Designing a minibinder against Immunity protein 41

The target is Immunity protein 41 from Eubacteriales.

Target sequence: MDRDEALYLLSFHSGRNPDIENPKWGQGFLASLRKYSRIDNENSFIEVMECLKVIKEDFNKNEVSRDLIADLYGIFYYTNLWIGKGGILENRLTEEERKKIDIRMKIYSYVLASLLDYSEEGWQEAIGEYEYYLLGYTNYD

Starting minibinder: DIEEKIKRVLRFLRRRGVTPDNFRDDLREVIEVILEIYEEDDDDIDEDELREILTEYATLFIEKLFDDPEEQAEALRILEEVLGEKFDELRR

Here is the predicted structure of the unmutated complex.
Amino acid sequence: MDRDEALYLLSFHSGRNPDIENPKWGQGFLASLRKYSRIDNENSFIEVMECLKVIKEDFNKNEVSRDLIADLYGIFYYTNLWIGKGGILENRLTEEERKKIDIRMKIYSYVLASLLDYSEEGWQEAIGEYEYYLLGYTNYD
Amino acid sequence: DIEEKIKRVLRFLRRRGVTPDNFRDDLREVIEVILEIYEEDDDDIDEDELREILTEYATLFIEKLFDDPEEQAEALRILEEVLGEKFDELRR
Repeated sequence: MDRDEALYLLSFHSGRNPDIENPKWGQGFLASLRKYSRIDNENSFIEVMECLKVIKEDFNKNEVSRDLIADLYGIFYYTNLWIGKGGILENRLTEEERKKIDIRMKIYSYVLASLLDYSEEGWQEAIGEYEYYLLGYTNYD
Repeated sequence: DIEEKIKRVLRFLRRRGVTPDNFRDDLREVIEVILEIYEEDDDDIDEDELREILTEYATLFIEKLFDDPEEQAEALRILEEVLGEKFDELRR
């Protein structure tokens, strides 16, 4: 996956890409939160995290676009808006589904915070949480 | 370009979040915005062509957003009702 592909995929994960004719439009991280979707949210989460690894260099070069920030913020913001109190998914998720999404969002936001802080030590710690998650563990249990 | 504006408005609707329960009122609002843009612009397309384009994209929106057959069928029924309502209003 190269940089342009990662940016392209993030635009669908965030729901910001307007290209409704593209097969990816109804897919991605936000789409996978909806109960009537057959998209696996964990697979979407993994793809988002791999995209963050690719675009890390944009943050190192201070070449972060408004569109990239809008995509990254939107994933976190709309996830919590939809699943939270008063959101459209408040009563459409089981407690188990909600816990899994919450864990993924904690890891995501930690990695994103480390990118924004421009901290290599922070990055290594945050990405380590993600790698630990892939092995079937979490510090958030 | 009216097609691009329709796509941008549907993107907004998607991100706001839709279920069949909220779809009717949200769709009315979206179509009103599109019709206002259409009336203000010097477009070469007529009202029948606009309705066809809007129906095509709104149908695609429903097919991609609602996987539950019952929810999809309800959303399509709402689409037909709202389109009829709004285009009848336009002719007045």

All structures and binding effects here are predictions from modelled interfaces, not measurements.

The first mutant is R15S, which I'd call a heavy loser for predicted binding. The binder's Arg15, in helix 1, hydrogen-bonds to the backbone of the target's Ser14, lies against Gly15, Arg16 and Tyr78, and bonds to Trp82 through its own backbone. With serine, the model cannot place the binder reliably. The long side chain probably serves as an anchor, despite the like charge on the target's Arg16.

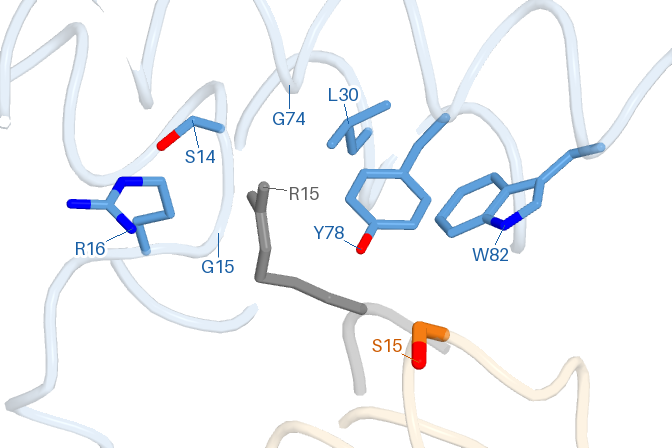
R15S near the target's Ser14, Arg16, Tyr78 and Trp82, with the old side chain gray, the new one orange and target residues blue. Each close-up shows one of several predicted models, with close polar atoms joined by dashes; only those that persist from model to model count as bonds in the text.

Note on R11K: it weakens predicted affinity. The binder's Arg11, also in helix 1, packs against the target's Arg16 and Pro18 and hydrogen-bonds to the Arg16 backbone. Lysine keeps the charge but gives no trustworthy docked structure, suggesting that arginine's reach and flat, bond-donating tip matter here.

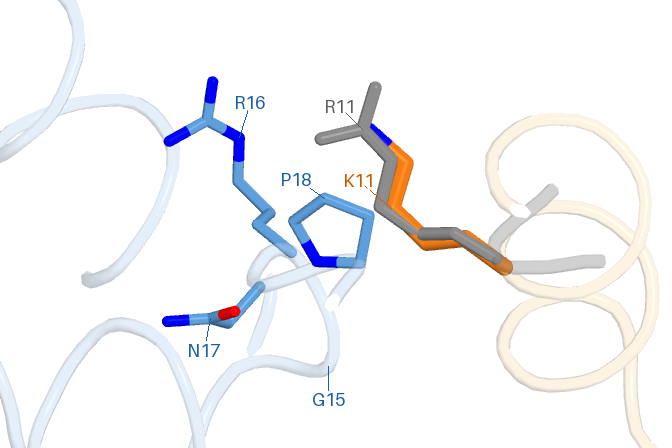
R11K beside the target's Gly15, Arg16, Asn17 and Pro18.

The short version for R14M: likely better binding. In helix 1, the binder's Arg14 rests on the target's Trp25 but sits close to the positive Arg34. Methionine keeps Trp25 and adds Gly15 and Trp82, while the binder's Val18 gains a backbone hydrogen bond to Arg34 and its Leu65 settles on Trp25. A flexible, nonpolar side chain plausibly suits these tryptophans and also removes the repulsion. This mutant becomes the current lead.

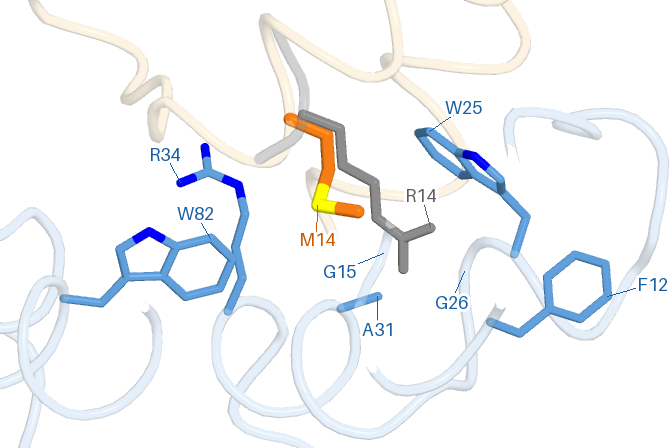
R14M among the target's Gly15, Trp25, Arg34 and Trp82.

I'd call E56K neutral for predicted binding. In helix 3, the binder's Glu56 lies near the target's Glu21, and lysine turns that like-charge pairing into a salt bridge. The bridge may be worth little because water competes for surface charges. The swap is not kept.

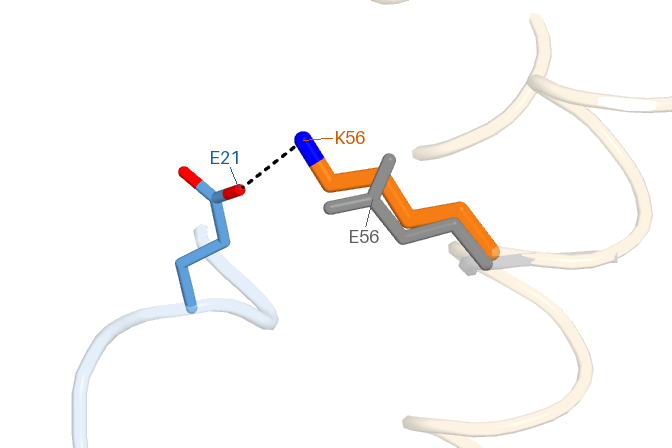
E56K next to the target's Glu21.

R16Y sharply weakens predicted affinity. The binder's Arg16, in helix 1, only grazes the target's Trp82, whereas tyrosine packs on Tyr78 and hydrogen-bonds to it. The binder's Pro20 and Phe66 also pick up contacts, with the target's Arg92 and Tyr36. However, its Tyr57 loses a hydrogen bond to Glu21, Leu65 leaves Trp25, and Glu71 loses its salt bridge to Arg92. The new contacts seem to come at the price of shifting the binder.

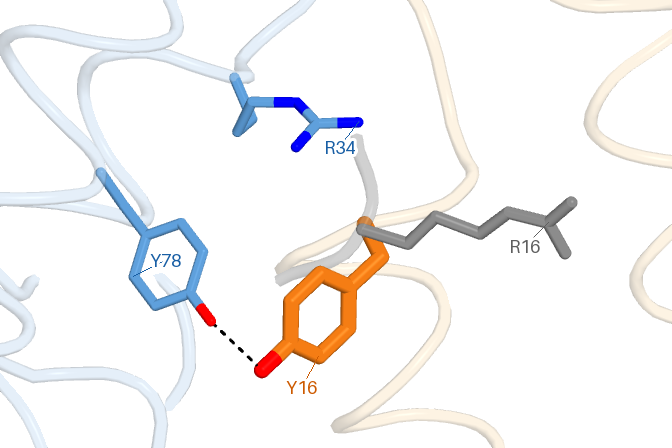
R16Y with the target's Arg34 and Tyr78.

The short version for R15L: likely much worse binding. Of the contacts made by the binder's Arg15, leucine retains only the packing on the target's Tyr78. The binder's Lys64 also loses its hydrogen bonds to the backbone of Ile20 and Asn22, and Leu65 comes off Trp25. Together with the serine mutant, this suggests the position needs both length and a polar tip.

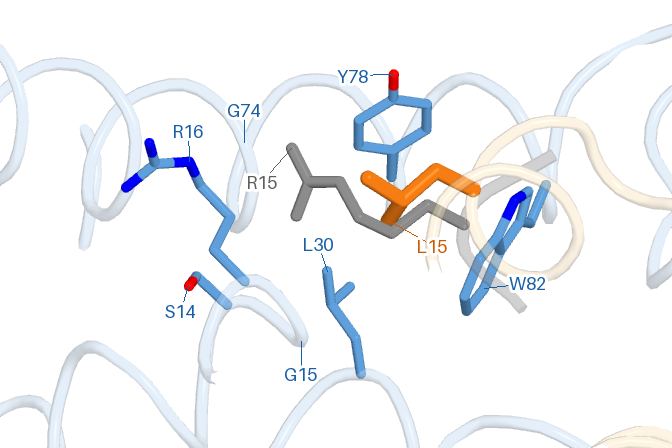
R15L near the target's Ser14, Arg16, Tyr78 and Trp82.

I'd call G17A a big loser in the predictions. The binder's Gly17, in the loop after helix 1, brushes the target's Trp82 and Ile88, while alanine makes no lasting contact. Elsewhere, the binder's Lys64 gains packing on Ile20 and its Asp67 a salt bridge to Lys35, so the contacts hardly explain the drop. The loop may need a backbone shape that only glycine adopts easily.

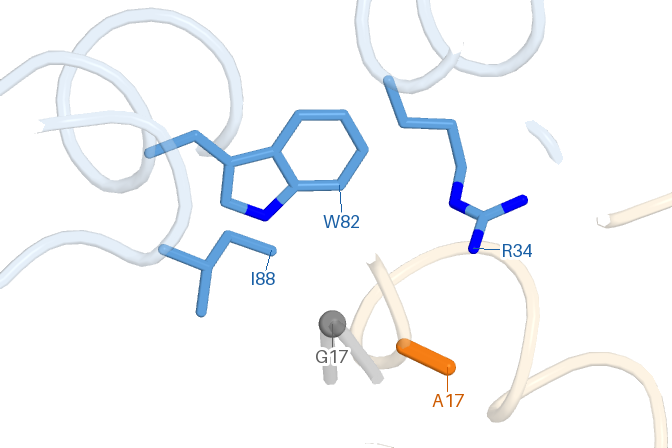
G17A with the target's Arg34, Trp82 and Ile88.

Note on K7L: predicted affinity falls steeply. In the current lead, Lys7 of helix 1 only skims the target's loop from Pro18 to Glu21, yet leucine leaves the binder's placement uncertain. Such light contact doesn't account for the loss, though a positive charge may help beside the acidic Asp19 and Glu21.

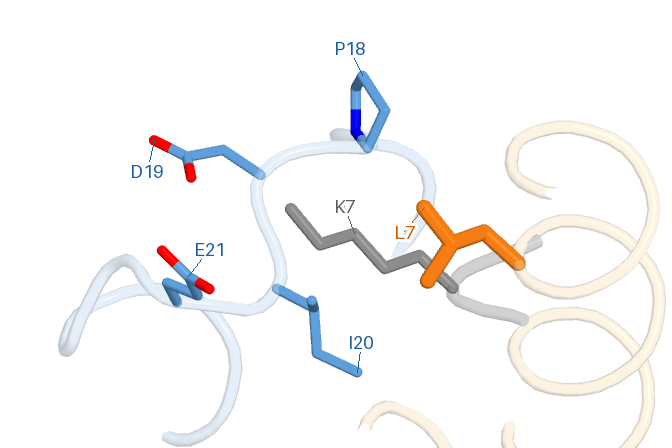
K7L beside the target's Pro18, Asp19, Ile20 and Glu21.

For L65V, the short version is likely better binding. The binder's Leu65, in helix 3, packs on the target's Trp25. Valine holds that contact, adds packing on Arg34 and forms a backbone hydrogen bond to it. The shorter side chain may let the helix sit closer. The swap joins R14M in the current lead.

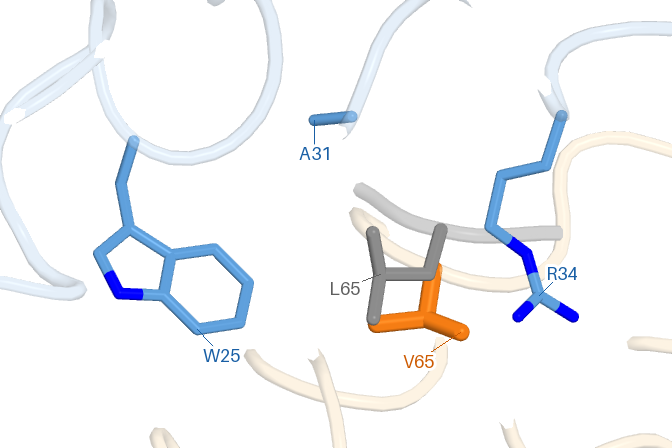
L65V with the target's Trp25, Ala31 and Arg34.

I'd expect R8Y to be neutral for binding. The binder's Arg8, in helix 1, just reaches the target's Pro18, and tyrosine packs against it, as aromatic rings often do with proline. The binder's Asp67 gains a hydrogen bond to the Lys35 backbone, but Val65 stops packing on Arg34 and Arg11 comes near the like charge of the target's Arg16. These changes may cancel out, and the swap is dropped.

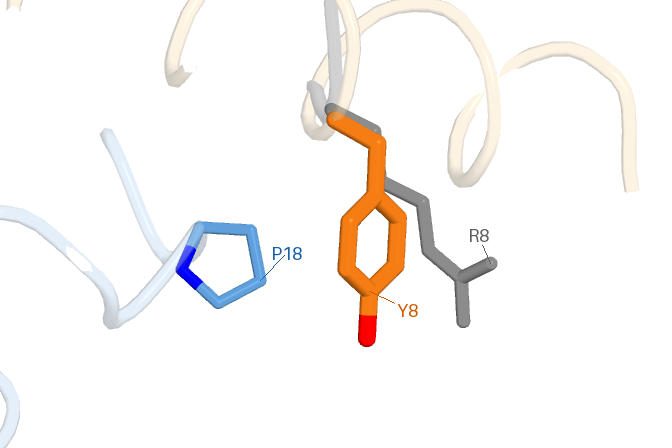
R8Y next to the target's Pro18.

F66Y weakens predicted affinity. The binder's Phe66, in the loop after helix 3, has only slight contact with the target's Arg34, and tyrosine has no consistent contact at all. That small difference leaves the result unexplained, though the added hydroxyl might disturb the binder's own packing.

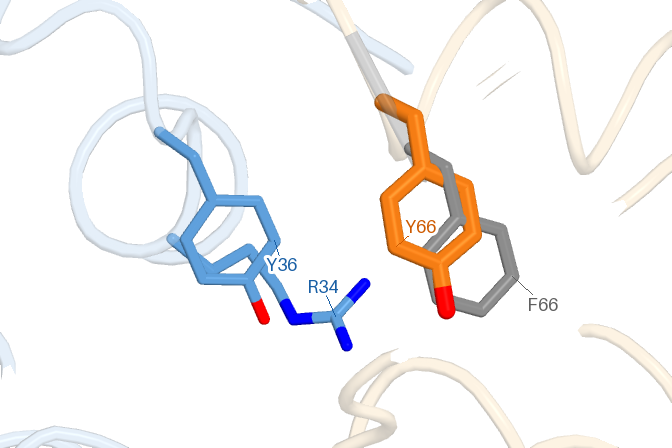
F66Y near the target's Arg34 and Tyr36.

The short version for E71Y: likely no change. In helix 4, neither the current lead's Glu71 nor the tyrosine holds a steady contact with the target, and the binder's Val18 loses its backbone bond to Arg34. The salt bridge to the target's Arg92 seen in the starting design evidently comes and goes, so it probably contributes little. Glu71 stays.

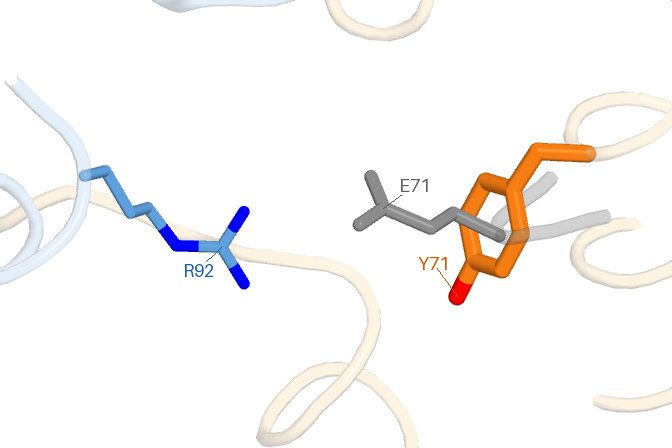
E71Y with the target's Arg92.

I'd call F12D a winner for predicted binding. Neither phenylalanine nor aspartate at this helix 1 position makes a stable contact with the target, but the binder's Lys7 gains a salt bridge to the target's Glu21. The benefit is presumably indirect, perhaps through a shift in how helix 1 sits. The current lead now carries this swap too.

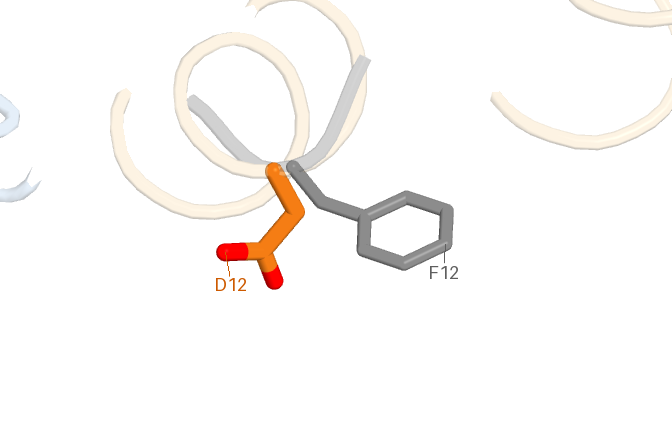
F12D, with no target residue close enough to be drawn.

Note on L60Y: it weakens predicted affinity. The binder's Leu60, in helix 3, packs on the target's Ile20 and Glu21, and tyrosine touches the same residues. The contacts offer no explanation, but a rigid ring may fit this spot less well than leucine.

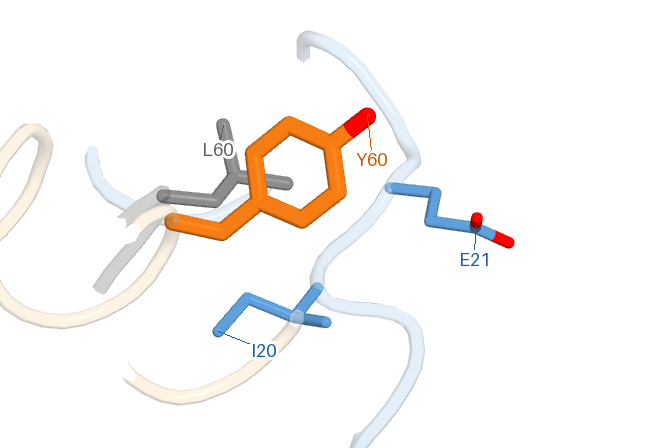
L60Y against the target's Ile20 and Glu21.

In short, Y57L likely leaves binding unchanged. The binder's Tyr57, in helix 3, packs on the target's Ile20 and Glu21, while leucine only grazes Ile20. The binder's Lys7 moves onto Ile20, possibly making up for it, although Glu3 nears the like-charged Glu21 and Val65 loses its packing on Arg34. The current lead keeps tyrosine.

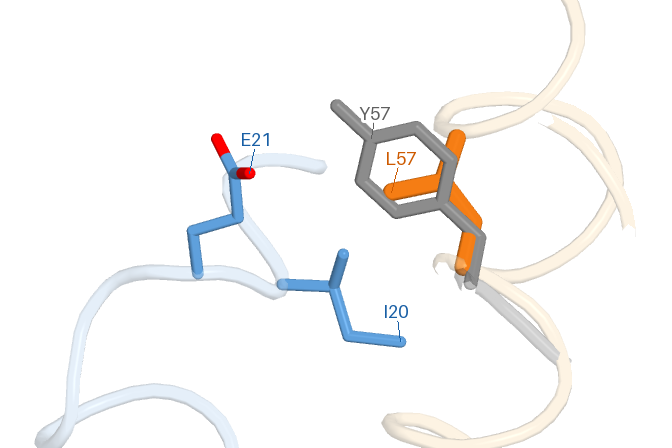
Y57L beside the target's Ile20 and Glu21.

I'd call L27I neutral for predicted binding. This helix 2 position has no steady contact with the target as either residue. A backbone hydrogen bond to the target's Arg34 is lost at the binder's Val65 and gained at its Met14, which looks like an even trade. The swap is not carried forward.

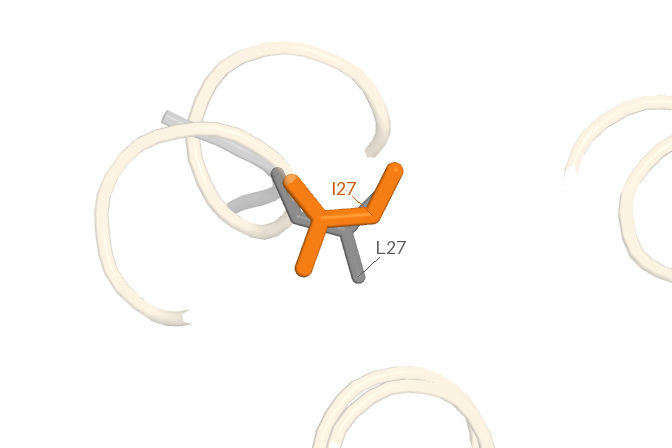
L27I, with no target residue near enough to be shown.

The best design combines R14M, L65V and F12D. It is predicted to bind far better than the starting design, and its interface is modelled with confidence.

Final sequence: DIEEKIKRVLRDLMRRGVTPDNFRDDLREVIEVILEIYEEDDDDIDEDELREILTEYATLFIEKVFDDPEEQAEALRILEEVLGEKFDELRR

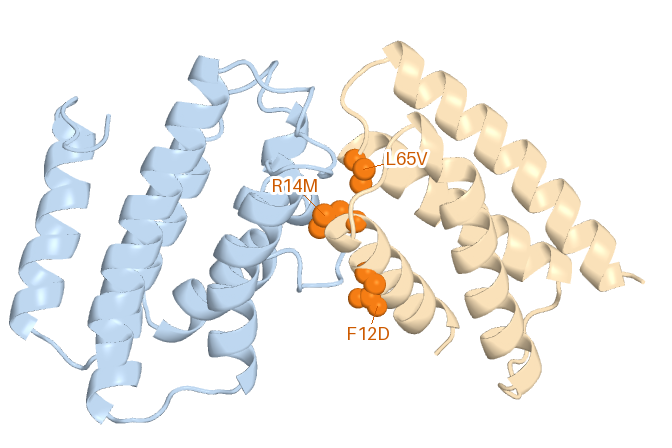
The whole final complex, with the target pale blue, the binder pale orange and the side chains that differ from the start as orange spheres.

The predictions favor a binder that holds this target with helices 1 and 3. Helix 1 does best with arginine at positions 11 and 15, reaching the target's backbone at Arg16 and Ser14, and with lysine at 7 near Glu21. The target's Trp25, Trp82 and Arg34 favor uncharged, nonpolar partners: methionine at binder position 14 and compact valine at 65. Around the target's Ile20 and Glu21, leucine is preferred to tyrosine at binder position 60, while 57 accepts either. The binder's Phe61 and Lys64 complete this patch but were never varied.

Away from the main contacts, the predictions favor aspartate at binder position 12, glycine at 17 and phenylalanine at 66. They argue against shortening the anchoring arginines, placing a positive charge at 14 near the target's Arg34, or putting tyrosine at 16, 60 or 66. A new contact alone, like the salt bridge from position 56, need not improve predicted binding.